The target was octanoyltransferase from Paramagnetospirillum magneticum.

Target sequence: MNYPVEWRISDSPVDYPQAIAAMEERVAAIRAGTAPELVWLLEHPPLYSAGTSADPRDLVDPGRFPVYETGRGGQYTYHGPGQRVAYVLLDLKRRGADVRVYVCNLEEWLIRTLARFVVKGERRTGRVGIWVDRGGGREDKIAAIGVRVRHWVTFHGIALNVDPDLSHFEGIVPCGIREHGVTSLWDLGLTPTMDDVDCALMATFPEVFGAD

Starting nanobody sequence: DVQLVESGGGLVQPGGSLRLSCAASGFTLSTYIMGWFRQAPGKEREFIGAILGSRGFTYYAISERGRFTISRDNSKNTLYLQMNSLRPEDTAVYYCAALYLRDRTFINFLDSDYWGQGTLVTVSS

Computed backbone of the complex, before any changes:
Amino acid sequence: MNYPVEWRISDSPVDYPQAIAAMEERVAAIRAGTAPELVWLLEHPPLYSAGTSADPRDLVDPGRFPVYETGRGGQYTYHGPGQRVAYVLLDLKRRGADVRVYVCNLEEWLIRTLARFVVKGERRTGRVGIWVDRGGGREDKIAAIGVRVRHWVTFHGIALNVDPDLSHFEGIVPCGIREHGVTSLWDLGLTPTMDDVDCALMATFPEVFGAD
Amino acid sequence: DVQLVESGGGLVQPGGSLRLSCAASGFTLSTYIMGWFRQAPGKEREFIGAILGSRGFTYYAISERGRFTISRDNSKNTLYLQMNSLRPEDTAVYYCAALYLRDRTFINFLDSDYWGQGTLVTVSS
């Protein structure tokens, strides 16, 4: 008995409050057993979001973009055009009921996706997200992970930098770590389209979360 | 206008090999998720694997890993399934299918937009 994950792809940017409302509705439906698990691929207009661990001092330029306080784990992050957001709504009761394993699986999913573009993404102890070694001791963040769980159903997920305006990250101190920068697939000298990235995400998802 | 036509099926001995073809017309196959499926008598249709997007990322069902290879030739607009080390339990009708990805929702690859007619593979001594 295999209940495959529903995939949703939105080609036009999705307003952040509307996305939050849609996720909360789907979380309730998944918990009630009336809708399937969901992976939602989208982009947002420019914004900053604050997770539950956010330090207000890390919001360096509070007037630059709308700021949303959220219930997801983590600190400040940026969303905007050129960043692929994947909202991941899974029922962890069916999958071993372990939030730390789930976060590790999101990391593995991003690592495998990046490997399809010959980019070595790495985990770092104590720093959530996926990092790229730039040489000379420099490490740059290429993807953010932030999760929320309600009654064992996940929401929020990952954000992968494909071709965003990286200067937009200057309005925050991501993860509170000033000595590390951000990067993107295009900043690394690659030119995948969003479709290429979506196909890589779809191809690697079952390797980590099971076959569909 | 859209057509998928499988070919290359037939009778093969256990341990043998067979290459199936899926000729696409009416669309450019590299713009779709292209999948292979099979259906044994009395069984549900089962996913084998897919090739995705212009870069051709492949994905296989766990049970078929290592024996089957999906490829395509964009100049011929044709999808292939290379099957090696065939077993009697591989006897089935094999289908190719196409799923358009953009700005949509789907539950599984059985929601594919287009299907071929199928080609029969029989593995028997």

All structures and outcomes here came from comparing computed predictions of the interface, and none was measured.

## Candidate 1: R55M

The first substitution was R55M in the binder's CDR2, where arginine lay against target F117 and P192 and formed a salt bridge with D196. The candidate ranked higher than the starting design and became the running best. Methionine kept contact with F117 and D196, while the backbone of binder D103 gained a hydrogen bond to target D11. The salt bridge was evidently dispensable, perhaps because a nonpolar side chain suited the neighbouring phenylalanine.

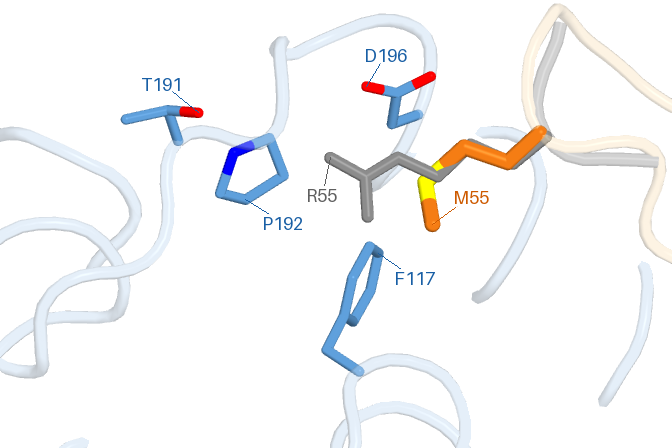
R55M, with the old side chain in gray, the new one in orange, and target F117, T191, P192 and D196 in blue. Throughout, dashed lines are the polar contacts of just the one model drawn; a bond that most other predictions lack is treated as absent in the text.

## Candidate 2: L101I

In CDR3, L101I replaced a leucine that touched target I9 and M202. The modelled interaction got weaker, so leucine stayed. Isoleucine reached only I9, and binder D103 lost its hydrogen bond to the backbone of target D11, although binder T58 gained one to target R116. Branching closer to the main chain may have fitted the loop less well in this sequence background.

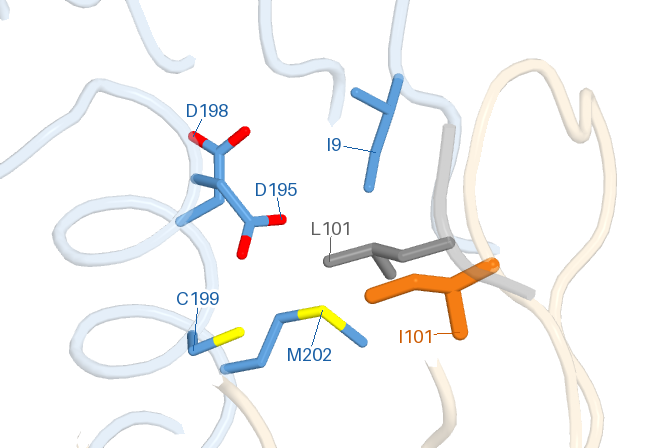
L101I beside target I9, C199 and M202.

## Candidate 3: I33V

I33V shortened a CDR1 side chain that rested on target M202. The ranking was essentially unchanged, and the substitution was not carried forward. Valine had no steady contact with the target, which suggests that the original contact contributed little.

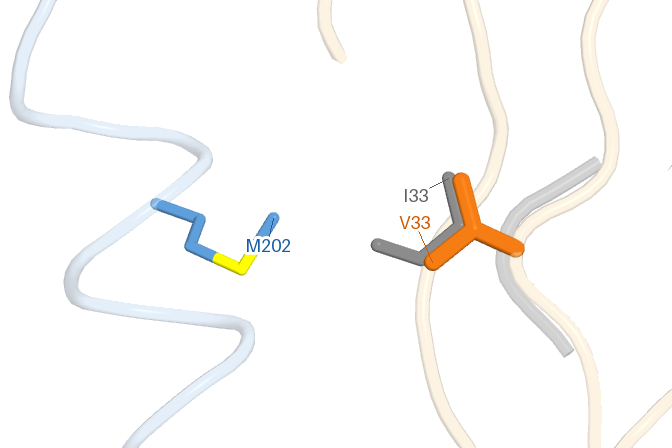
I33V near target M202.

## Candidate 4: N108W

N108W put tryptophan at a CDR3 position where asparagine had no consistent target partner. The predicted gain was large, making this the running best. Tryptophan settled against target M202 and P206, probably covering a nonpolar surface that the small, polar asparagine left open. Other contacts shifted too: binder D103 gained a backbone hydrogen bond with target I9, binder Y59 traded target A203 for E207, and binder L101 lost touch with M202.

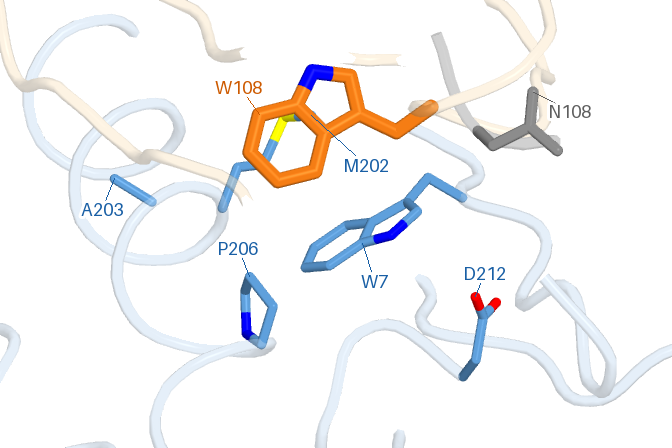
N108W with target W7, M202, A203 and P206.

## Candidate 5: Y59M

The CDR2 tyrosine replaced in Y59M leaned on target P206 and E207. This candidate ranked lower and was set aside. Methionine touched A203 and P206 but no longer reached E207. A flat ring with a polar tip may suit this partly charged surface better than a flexible chain does.

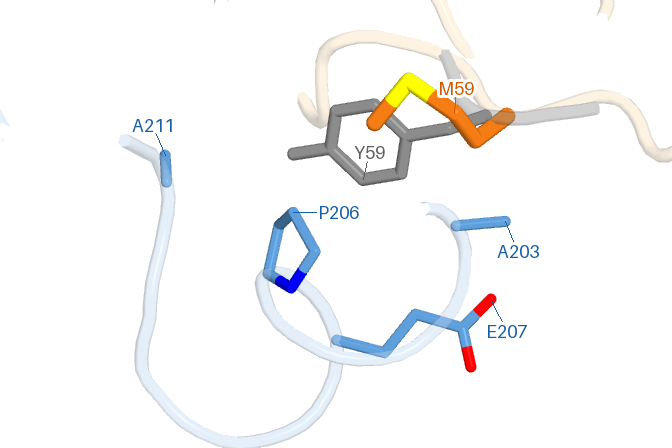
Y59M alongside target A203, P206 and E207.

## Candidate 6: D103Y

D103Y changed a CDR3 aspartate that shared a backbone hydrogen bond with target I9 and also hydrogen-bonded with target D11, despite their like charges. The modelled interface deteriorated sharply, and aspartate was retained. Tyrosine still touched D11, but those hydrogen bonds disappeared, as did the salt bridge from binder R102 to D11. The bulky ring probably displaced a closely fitted part of the loop.

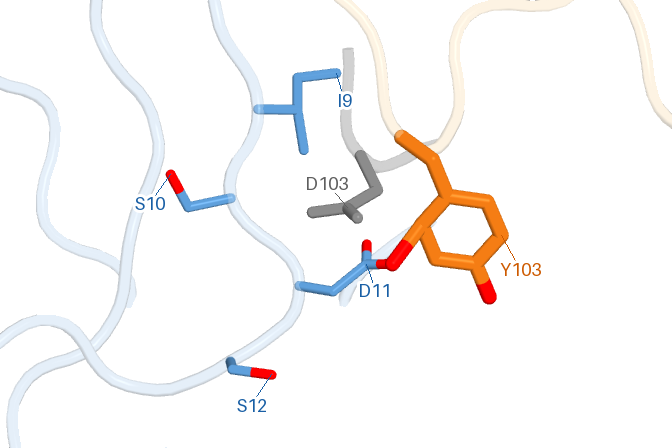
D103Y next to target I9, S10, D11 and S12.

## Candidate 7: R102N

R102N removed a CDR3 arginine that formed salt bridges with target D11, D195 and D198, while also lying near the positive target R84. The result was a predicted loss, leaving the running best unchanged. Asparagine only grazed D11, and neighbouring binder D103 lost hydrogen bonds to the target backbone. Arginine's reach and charge likely served both to engage the acidic cluster and to steady the loop.

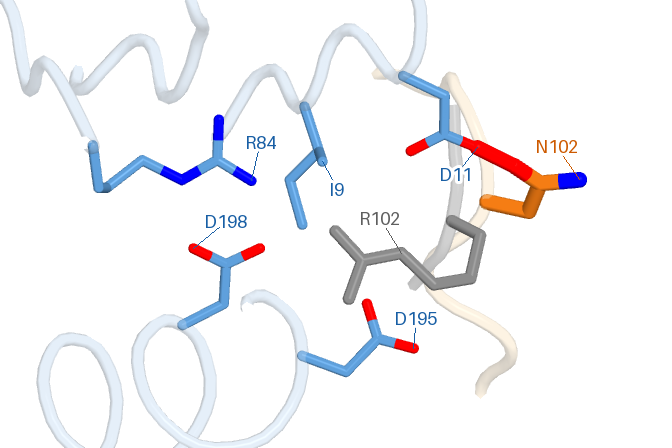
R102N among target D11, R84, D195 and D198.

## Candidate 8: R104Y

R104Y altered a CDR3 residue whose contact was a hydrogen bond between its backbone and that of target I9. It ranked far worse and was dropped. The binder could no longer be placed confidently on the target. Tyrosine can in principle make the same backbone bond, so the contacts did not explain the loss.

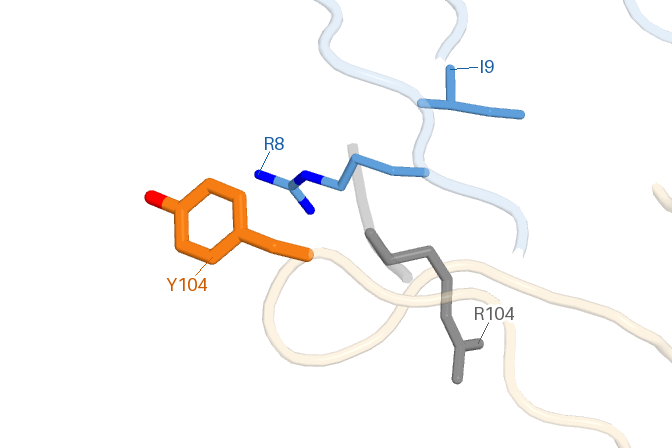
R104Y laid onto the earlier design's pose, beside target R8 and I9.

## Candidate 9: R104Q and T105W

This candidate combined R104Q, at the backbone link to target I9, with T105W, where threonine touched target E6. Together they produced a large predicted loss, and neither was kept. No reliable binding arrangement emerged. Losing the charge or adding bulk beside the target strand could have been responsible, but the effects could not be separated.

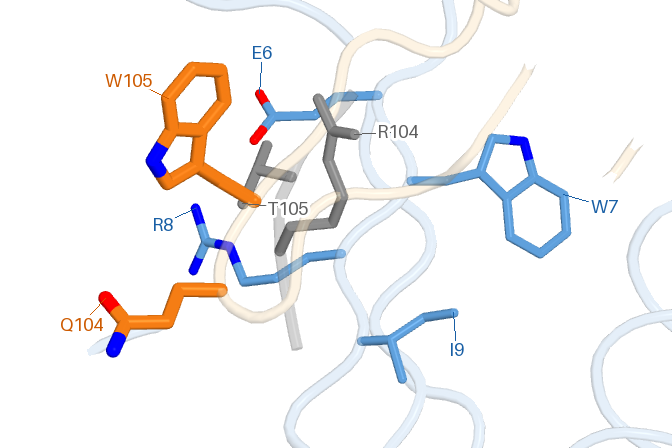
R104Q and T105W along target E6, W7, R8 and I9.

## Candidate 10: L101I and D103N

L101I was next paired with D103N. In the running best, leucine touched only target I9, while aspartate hydrogen-bonded with target I9 and D11. The modelled interface improved, and both substitutions were carried forward.

Isoleucine now reached both I9 and target M202. Asparagine, close to aspartate in size, preserved the hydrogen bonds without placing a negative charge beside D11. Relief of that repulsion and the added nonpolar contact were both plausible contributors. Neither substitution can take sole credit, because D103N was never tried alone and the earlier loss with L101I occurred before W108 was present.

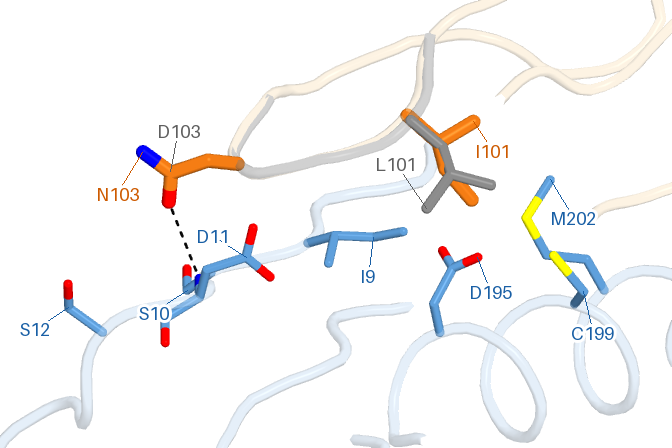
L101I and D103N with target I9, D11, D195 and M202.

## Candidate 11: F106H

F106H replaced a CDR3 phenylalanine that nestled among target W7, I9 and M202 and shared a backbone hydrogen bond with W7. The candidate ranked much lower, so phenylalanine remained. The prediction gave no dependable placement for the binder. Although aromatic, histidine is smaller and more polar, and probably matched this hydrophobic patch poorly.

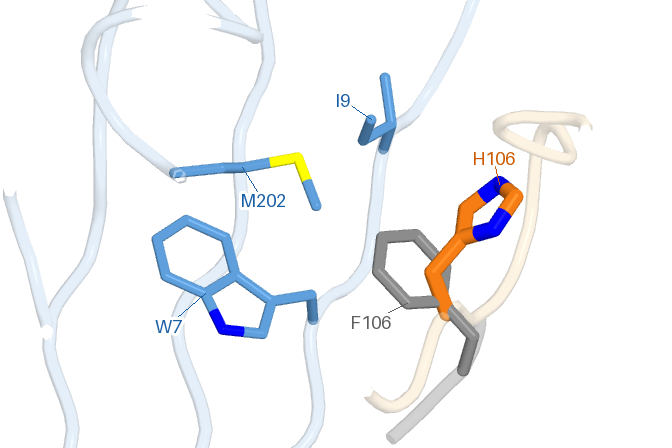
F106H amid target W7, I9 and M202.

## Candidate 12: F106E

F106E put glutamate in place of the same ring, against target W7, I9 and M202. The modelled interaction became far weaker, and the substitution was discarded. The binder's position was again uncertain. Burying a charge among nonpolar side chains is costly, and both replacements pointed to a need for a hydrophobic residue here.

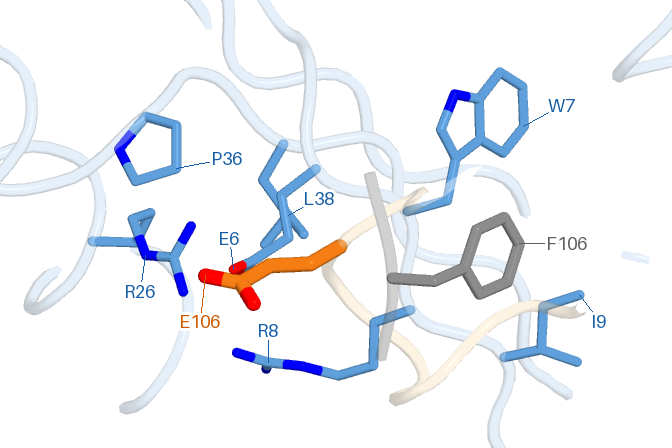
F106E laid onto the earlier design's pose, near target E6, W7, R8 and I9.

## Candidate 13: S54I

Back in CDR2, S54I replaced a serine hydrogen-bonded to target D196. The candidate ranked about level with the running best, which kept its serine. Isoleucine merely brushed D196, suggesting that the hydrogen bond was worth little, perhaps because water could satisfy the aspartate instead.

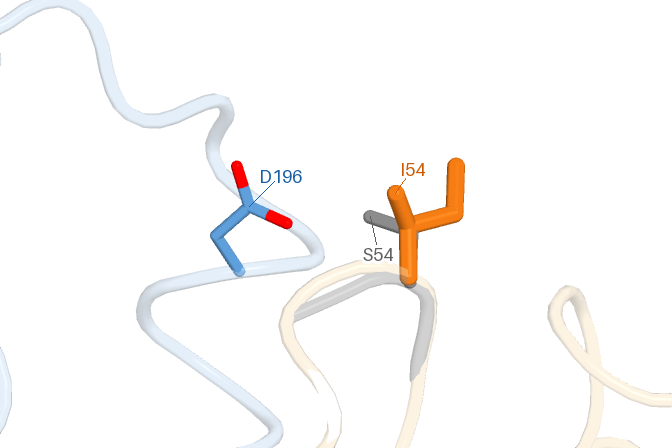
S54I beside target D196.

## Candidate 14: W108N

W108N restored the starting asparagine where tryptophan now contacted target W7 and M202. The reversal ranked worse, and tryptophan stayed. Asparagine made only glancing contacts with target P4, V5 and W7, while binder F109 lost its contact with target P206. This supported the inference that a large nonpolar surface was useful here.

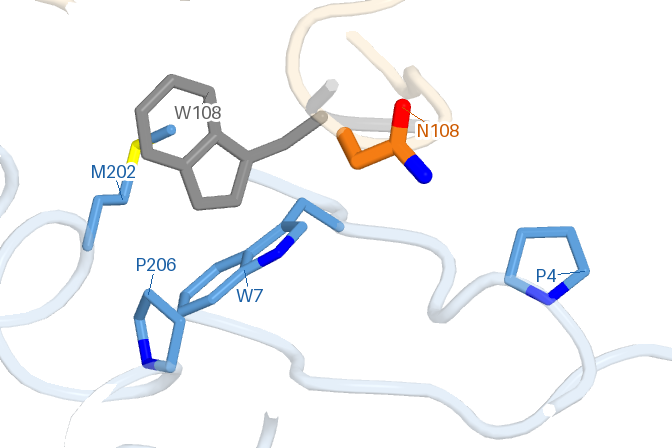
W108N with target P4, W7, M202 and P206.

## Candidate 15: R104D

R104D reversed the charge of the CDR3 residue whose backbone paired with target I9. A large predicted loss followed, so arginine was kept. No trustworthy pose was found. Every replacement here had removed a positive charge, hinting that attraction to this acid-rich site mattered, though an effect on loop shape was also possible. The contacts established neither explanation.

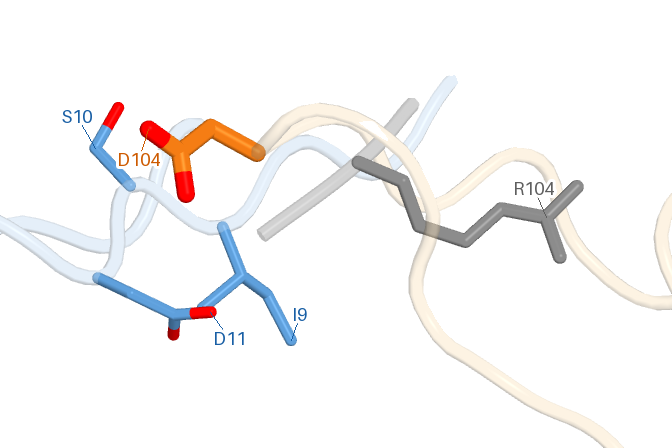
R104D near target I9, S10 and D11.

## What the predictions favored

The best design overall was candidate 10, which carried R55M, L101I, D103N and N108W. It ranked far higher than the start, and its interface was predicted with confidence.

Final sequence: DVQLVESGGGLVQPGGSLRLSCAASGFTLSTYIMGWFRQAPGKEREFIGAILGSMGFTYYAISERGRFTISRDNSKNTLYLQMNSLRPEDTAVYYCAALYIRNRTFIWFLDSDYWGQGTLVTVSS

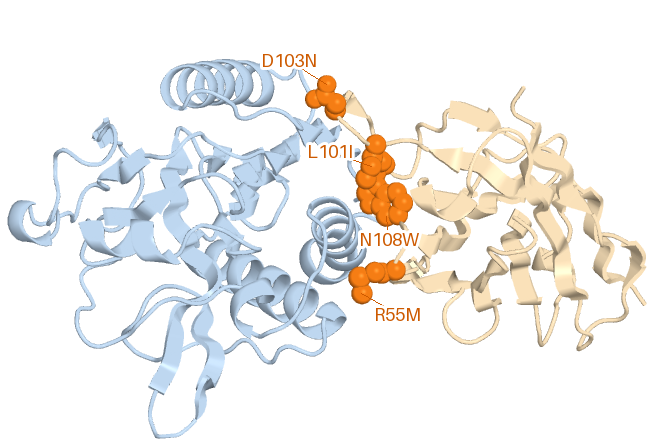
The whole final complex, with the target in pale blue, the binder in pale orange, and side chains that differ from the start as orange spheres.

The predictions favored a CDR3 whose backbone, at positions 103, 104 and 106, paired with the target strand at W7 and I9. Large hydrophobic rings, binder F106 and W108, suited the patch around target W7 and M202. Binder R102 supplied a long, positive side chain for target D11, D195 and D198, and arginine was also strongly preferred at binder position 104, for less clear reasons. Compact, neutral N103 was favored together with I101.

In CDR2, methionine was preferred to arginine at 55 and tyrosine to methionine at 59. Binder L52 and F57 also lay against the target's helices but were never varied, while binder positions 33 and 54 tolerated the substitutions tried.

The predictions argued against polar or charged residues at binder position 106, a bulky ring at 103, a small polar residue at 108, and giving up arginine at 102 or 104.